# Reading a nanobody's interface with a Bacillaceae hydrolase

The target is a hydrolase from Bacillaceae, or possibly one domain of it: MERYTYYVTMETGQIHREPFDEQVKYYEVLASEHEIHEIERLFEELHNTEYSPDAYTSPLNEKKTQEHRNKQQLILDKIFVSIYELGTEPTKEEIRTMNGLNQRV

The starting binder is a nanobody (VHH): EVQLVESGGGLVQPGGSLTLSCAASGFTNSIGSMAWYRQAPGKKRELVAGITLFGRTEYMDSVKGRFTISRDNAKNSVYLQMNSLRAEDTAVYYCAALEMNYNTMTIYWGQGTLVTVSS

Predicted structure:
């Protein structure tokens, strides 16, 4: 089993093997290198979405602006899901407390 | 409207096999883990098997080696291959899916499919 503890920040998209800055919120995950690379790919995808020229050079195009924000939100949601699923039990408990668990049929 | 639709339940003899399927539709956010739960009469609902977005699997001890969970993310579907069925596997089986975003966390449940293992 090749899983290690990693510390993931949503604010900067940085992933570290140890905490380095007590002022930054980290989520602690227990994950394989492959799983961490998947999260890194999601952060990279988010970054590429933020630099799309069409969204930033067409301020009067409301439809493109909304589609851009929806795409960003979907990527952020996947990252957050991944952090929850790979989270240590303390991380999972923190997220459950913060978001509240709903159940629907 | 979010829906989880199970299929594949039925009556089977001990030692037999069944494949359960569950298709998820109507989600507006990312689907994370998908899972199968079961509930026998008079018992608590229990996790049978789960699978994460990236494919990490988990099984309850009594089904390890007999059941296999898999998913098809393109179809938002999860499957449970059940082999070497025993009378103790008799239960209503429920599909569950986790939908979450930064602010919300919701488990959606299907209506259940009955599996009966009887001679």
């Amino acid at each position: 089993m090749e899983r290690y503890t990693y510390y993931v920040t949503m604010e900067t998209g940085q992933i570290h093997r140890e905490p380095f800055d007590e002022q930054v919120k980290y989520y602690e995950v227990l994950a394989s290198e492959h799983e961490i690379h998947e999260i890194e790919r999601l952060f990279e995808e988010l970054h590429n979405t933020e630099y799309s020229p069409d969204a930033y050079t067409s301020p009067l195009n409301e439809k493109k602006t909304q589609e851009h924000r929806n795409k960003q939100q979907l990527i952020l949601d996947k990252i957050f899901v991944s952090i929850y699923e790979l989270g240590t039990e303390p991380t999972k408990e923190e997220i459950r407390t913060m978001n509240g668990l709903n159940q629907r049929v | 409207e979010v829906q989880l639709v199970e299929s594949g339940g039925g009556l089977v003899q001990p030692g037999g096999s069944l494949t359960l399927s569950c298709a998820a539709s109507g989600f507006t956010n990312s689907i994370g883990s998908m899972a199968w739960y079961r509930q026998a009469p008079g018992k608590k609902r229990e996790l049978v098997a789960g699978i994460t977005l990236f494919g990490r699997t988990e099984y309850m001890d009594s089904v390890k080696g007999r059941f296999t969970i898999s998913r098809d993310n393109a179809k938002n579907s999860v499957y449970l291959q059940m082999n070497s069925l025993r009378a103790e596997d008799t239960a209503v089986y429920y599909c569950a899916a986790l939908e979450m975003n930064y602010n919300t966390m919701t488990i959606y449940w299907g209506q259940g499919t009955l599996v009966t293992v009887s001679s």

The site is largely helical. It includes the target's Glu35 and Glu38 and a stretch from Gln73 to Leu86 that mixes charged and nonpolar side chains, then continues past Ile95 into the C-terminal loop. The nanobody meets it with its three binding loops, CDR1, CDR2 and CDR3. Numbering is sequential along each chain and follows no antibody scheme.

All structures and binding outcomes here are predictions from a modeled interface, not measurements. Each candidate is made from the best design so far, the incumbent, and compared with it.

## CDR2 and CDR3 on either side of the site

The first candidate carries L53F, in CDR2, where Leu53 makes a backbone hydrogen bond to the target's Glu85. It is a poorer predicted binder, and the starting design stays. The model cannot place this variant reliably, so the contacts offer no explanation, though the ring may be awkward to accommodate.

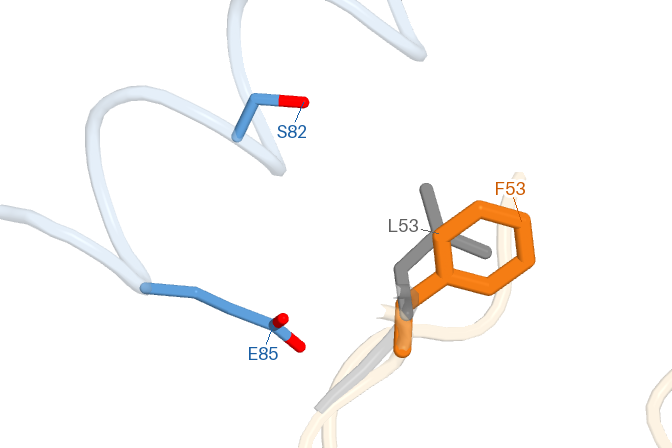
L53F beside the target's Ser82 and Glu85, with the old side chain in gray, the new one in orange and target residues in blue. In every panel, a dashed line is a polar contact in that particular model; a bond that most other predictions lack is treated as absent in the text.

M105G alters a CDR3 methionine that lies against the target's Tyr84, Arg96, Asn99 and Leu101 and shares a backbone hydrogen bond with its Asn102. The substitution is predicted to destabilize the complex and is dropped. No dependable structure emerges, but glycine presumably leaves the methionine's space empty and loosens the loop.

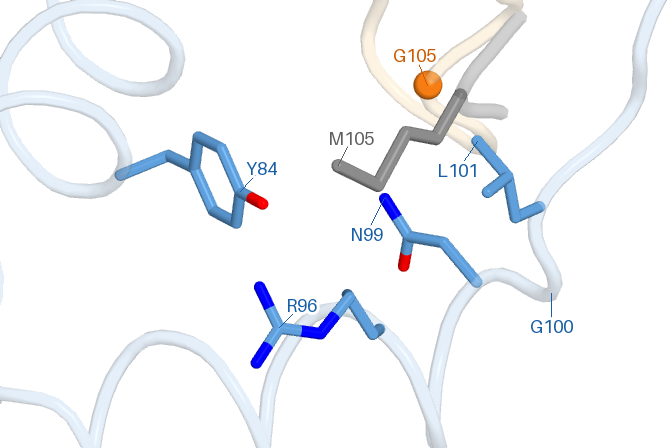
M105G, overlaid on the earlier design's pose, with the target's Tyr84, Arg96, Asn99, Gly100 and Leu101.

## Along the helix from Leu74 to Glu85

S30I replaces a CDR1 serine that touches the target's Asp77 and Lys78. This candidate comes out ahead in the prediction and becomes the incumbent. Ile30 keeps those neighbors and also reaches the target's Leu74 and Val81, although the binder's Phe54 loses contact with Glu38 and Ser82 on the target. The likely gain is that a branched hydrocarbon covers a nonpolar patch that serine is too short to reach.

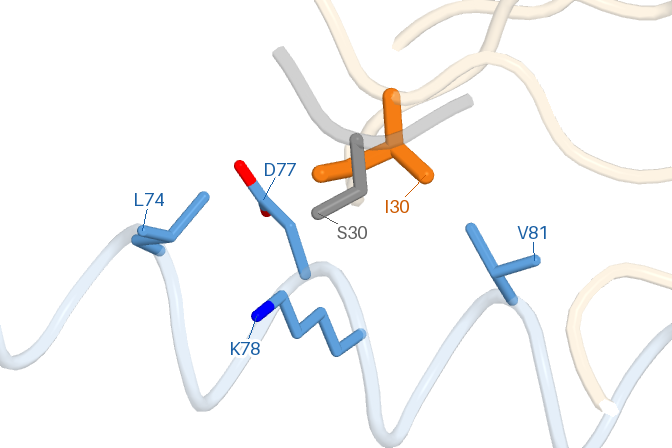
S30I with the target's Leu74, Asp77, Lys78 and Val81.

L53T puts threonine in place of the leucine whose backbone bonds to the target's Glu85. It is predicted to be beneficial and is carried forward with Ile30. Thr53 retains the backbone bond, adds a side-chain hydrogen bond to Glu85 and rests against it. Next door, the binder's Phe54 gains contact with the target's Glu35, Glu38 and Ser82. A small hydroxyl-bearing residue probably suits this spot because it can donate a hydrogen bond to the carboxylate, which the side chains of leucine and phenylalanine cannot.

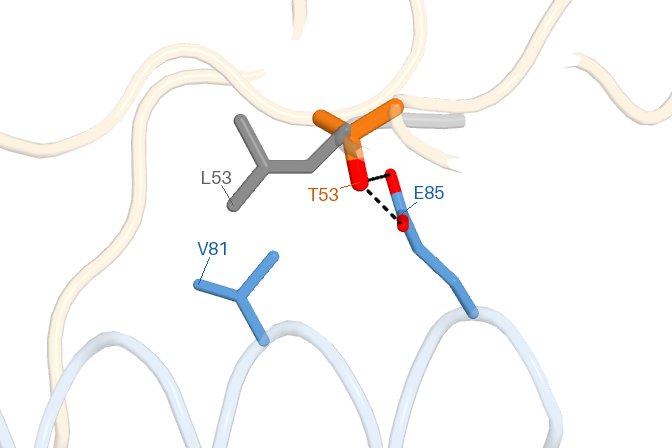
L53T with the target's Val81 and Glu85.

I30H exchanges the isoleucine lying across the target's Leu74, Asp77, Lys78 and Val81 for histidine. By the model, this candidate is less likely to bind, so Ile30 stays. His30 touches only Lys78 and Val81 of that group, suggesting that a flat, polar ring follows the helix surface less well than a branched aliphatic chain.

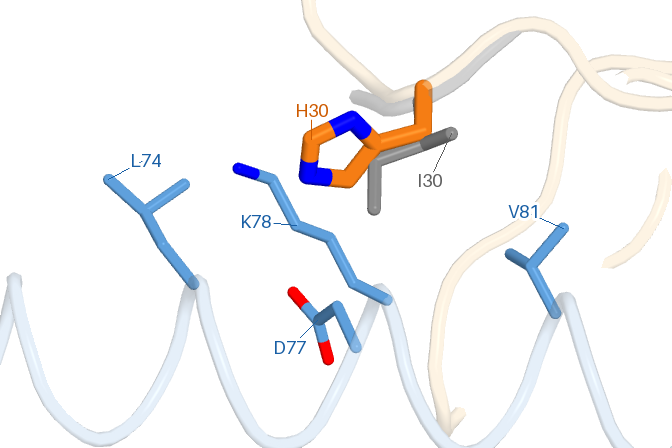
I30H with the target's Leu74, Asp77, Lys78 and Val81.

The next candidate combines S33K in CDR1 with N101S in CDR3. Ser33 hydrogen-bonds to the target's Glu85 through both backbone and side chain, while Asn101 leans on the target's Asp77. The pair is predicted to stabilize the complex, and both substitutions join the incumbent.

Lys33 keeps the backbone bond, gives up the side-chain one and reaches the target's Val105, whereas Ser101 only grazes Asp77. CDR3 also resettles. Its Leu98 trades the target's Tyr84 for Val105, and its Tyr102 meets the target's Gln73. A backbone bond to the target's Asn99 passes from the binder's Tyr102 to Thr104, and the binder's Met105 loses its bond to the target's Asn102. The new packing may outweigh the losses, but neither substitution can be credited alone.

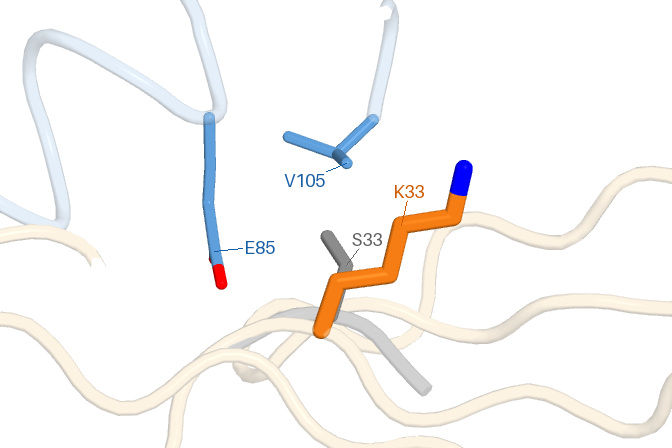
S33K with the target's Glu85 and Val105.

T53K puts a positive charge where Thr53 touches and hydrogen-bonds to the target's Glu85. The candidate comes out behind in the prediction and is set aside. Lys53 preserves only the backbone bond. Opposite charges help most when geometry brings them together, and lysine is probably too long to place its amine where threonine holds its hydroxyl.

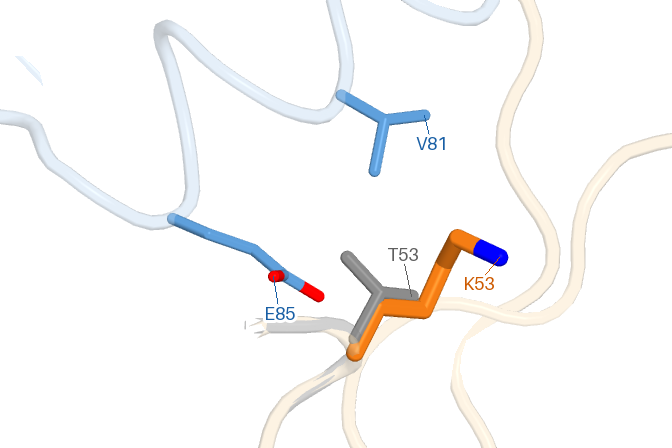
T53K with the target's Val81 and Glu85.

## CDR2 and the surface around Glu35

F54G removes the CDR2 ring that sits among the target's Glu35, Glu38, Ser82 and Leu86. The result is a far poorer predicted binder, and Phe54 is retained. The model gives no trustworthy arrangement for this complex. Since the ring spans two helical segments of the target, losing it plausibly costs much buried surface, and glycine may make the loop more mobile too.

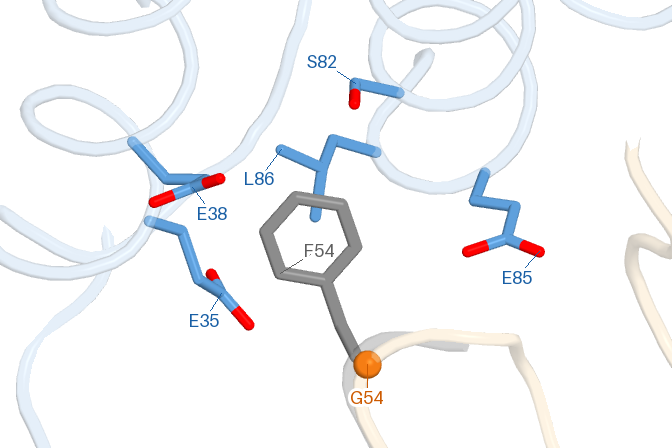
F54G, overlaid on the earlier design's pose, with the target's Glu35, Glu38, Ser82, Glu85 and Leu86.

R56F replaces an arginine that forms a salt bridge with the target's Glu35, hydrogen-bonds to the backbone of its Leu30, and touches its Leu86 and like-charged Arg3. The substitution is predicted to be deleterious and is not kept. Phe56 merely brushes Arg3 and Glu35, while the binder's Phe54 gains the target's Glu85 and loses Glu38. Arginine's polar interactions seem to be worth more than any relief from charge repulsion.

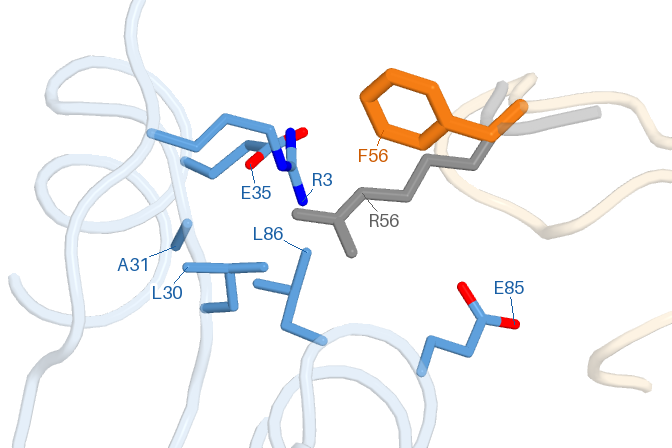
R56F with the target's Arg3, Leu30, Ala31, Glu35, Glu85 and Leu86.

## The target's C-terminal loop

I107V shortens a CDR3 side chain that rests on the target's Leu101, Gln103 and Val105. The change is predicted to be neutral, and the incumbent keeps Ile107. Of those neighbors, Val107 contacts only Val105. The lost contacts apparently contribute little, a reminder that residues can touch without adding much stability.

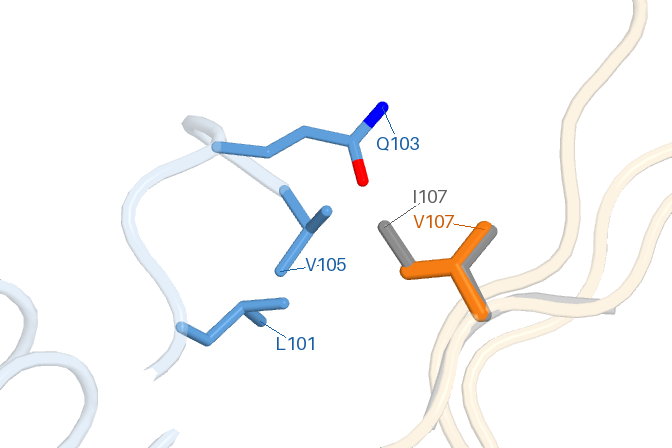
I107V with the target's Leu101, Gln103 and Val105.

## CDR2 and CDR3 across the helical face

T52H introduces a ring where the binder's Thr52 sits against the target's Glu85. This candidate is less likely to bind, by the model, and Thr52 remains. His52 still touches Glu85, and the binder's Leu98 picks up the target's Tyr84. Within CDR2, however, Phe54 loses the target's Glu35 and Arg56 loses its Leu86, so the larger residue may be displacing its neighbors.

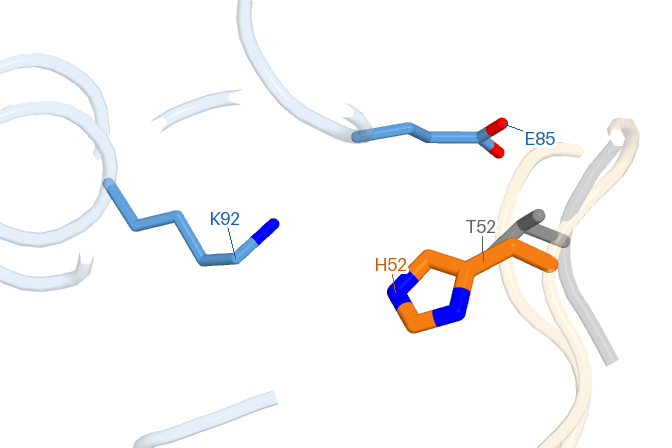
T52H with the target's Glu85 and Lys92.

M100L swaps one nonpolar side chain for another at a CDR3 position facing the target's Val81 and Tyr84. It is predicted to destabilize the complex, so Met100 stays. Leu100 has the same partners, though the binder's Met105 slips away from the target's Ile95. The contacts explain little here; perhaps unbranched methionine adapts to the surface more easily.

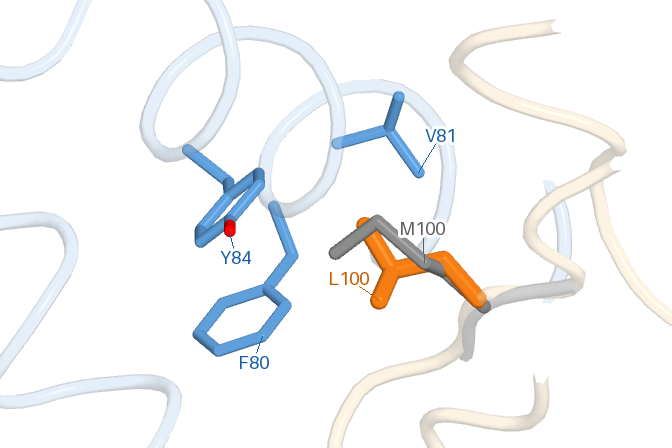
M100L with the target's Phe80, Val81 and Tyr84.

R56P puts proline in place of the arginine that pairs with the target's Glu35, bonds to its Leu30 backbone and touches its Arg3 and Leu86. The candidate is a poorer predicted binder and is discarded. Pro56 makes only glancing contact with Arg3 and Glu35, while the binder's Leu98 gains the target's Tyr84. As with phenylalanine, the missing salt bridge and hydrogen bond are the likely cost.

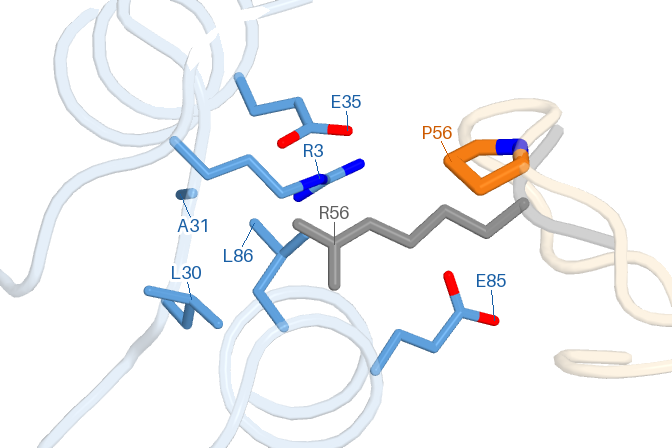
R56P with the target's Arg3, Leu30, Ala31, Glu35, Glu85 and Leu86.

S101M lengthens the CDR3 serine that just reaches the target's Asp77. It comes out behind in the prediction, leaving Ser101 in place. Met101 skims the target's Asp77, Phe80 and Asn99 without settling against any. Meanwhile the binder's Tyr102 and Met105 lose the target's Gln73 and Ile95, respectively. The added bulk appears to disturb the loop while supplying little packing of its own.

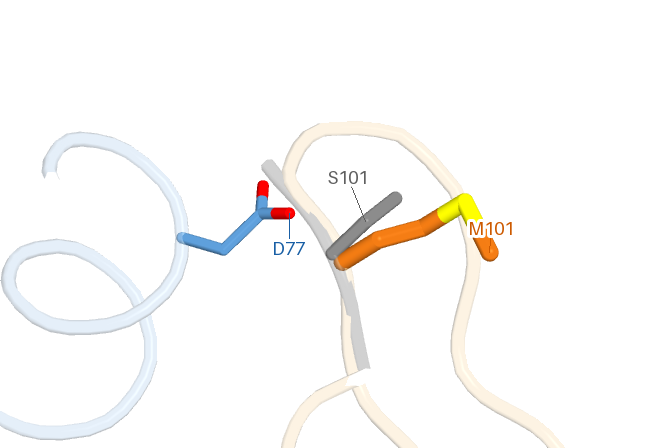
S101M with the target's Asp77.

T53Y offers a hydroxyl on an aromatic ring where Thr53 hydrogen-bonds to the target's Glu85. The substitution is predicted to be deleterious, and threonine stays. Tyr53 touches the target's Val81 but holds Glu85 through the backbone alone. The binder's Phe54 shifts, gaining the target's Val81 and a backbone bond to Glu85 while leaving Glu35, Glu38 and Leu86. Tyrosine probably carries its hydroxyl too far out and unseats the neighboring ring.

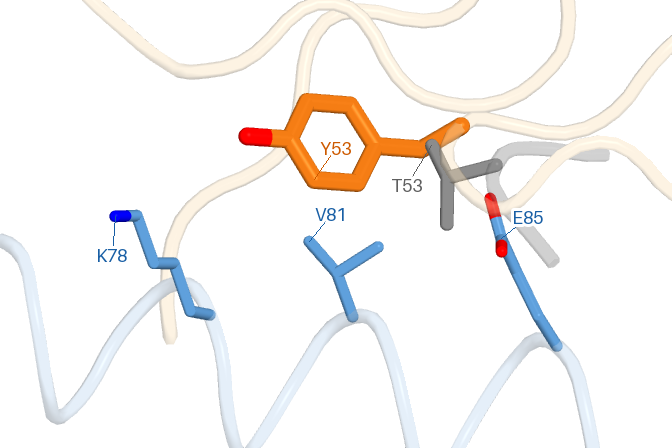
T53Y with the target's Lys78, Val81 and Glu85.

Another candidate pairs F54A with M100I. The binder's Phe54 contacts the target's Glu35, Glu38, Ser82 and Leu86, and Met100 contacts the target's Val81 and Tyr84. By the model, this variant is far less likely to bind, and neither substitution is kept. Its structure is too uncertain to read. The large drop echoes F54G and would fit a need for the ring, but M100I may share the responsibility.

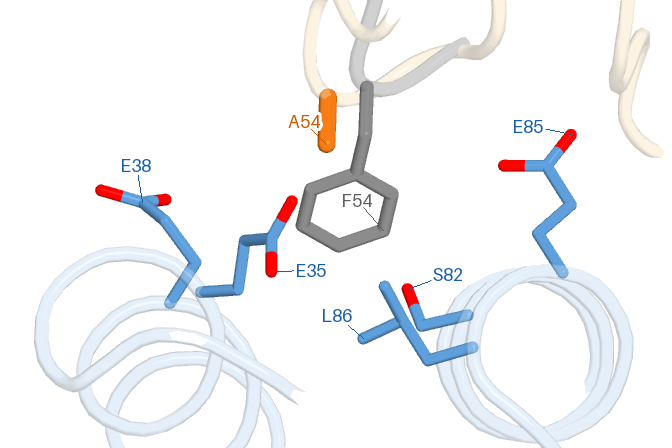
F54A with the target's Glu35, Glu38, Ser82, Glu85 and Leu86.

## The interface as a whole

The best design of the series carries S30I, S33K, L53T and N101S. It is a far better predicted binder than the start, and its interface is modeled with confidence.

Its sequence is: EVQLVESGGGLVQPGGSLTLSCAASGFTNIIGKMAWYRQAPGKKRELVAGITTFGRTEYMDSVKGRFTISRDNAKNSVYLQMNSLRAEDTAVYYCAALEMSYNTMTIYWGQGTLVTVSS

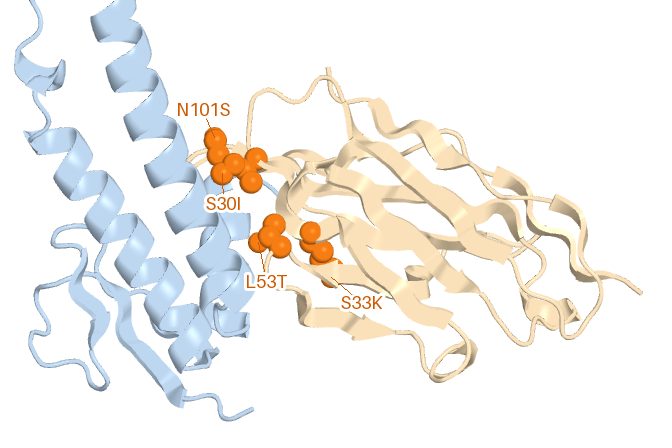
The whole final complex, with the target in pale blue, the binder in pale orange and the side chains that differ from the start as orange spheres.

In CDR2, the predictions favor a large ring at position 54, where phenylalanine bridges the target's helices; both candidates lacking it fall far behind. They also favor compact threonines at 52 and 53 against the target's Glu85, with Thr53 donating a side-chain hydrogen bond. Arginine is preferred at 56, where it engages the target's Glu35 and Leu30 backbone despite a nearby positive charge.

In the other loops, the model favors nonpolar side chains of the appropriate shape: Ile30 over the target's Leu74 and Val81, Met100 on its Val81 and Tyr84, and Met105 among its Tyr84, Ile95 and Leu101. The binder's Lys33 and Ser101 are supported as a pair, and position 107 accepts either isoleucine or valine.

The predictions argue against stripping the side chain from binder position 54 or 105, giving up the polar contacts at 56, or using histidine at 30 or leucine at 100. They also disfavor long or bulky residues at 52, 53 and 101, even where the charge or chemistry looks complementary to the target.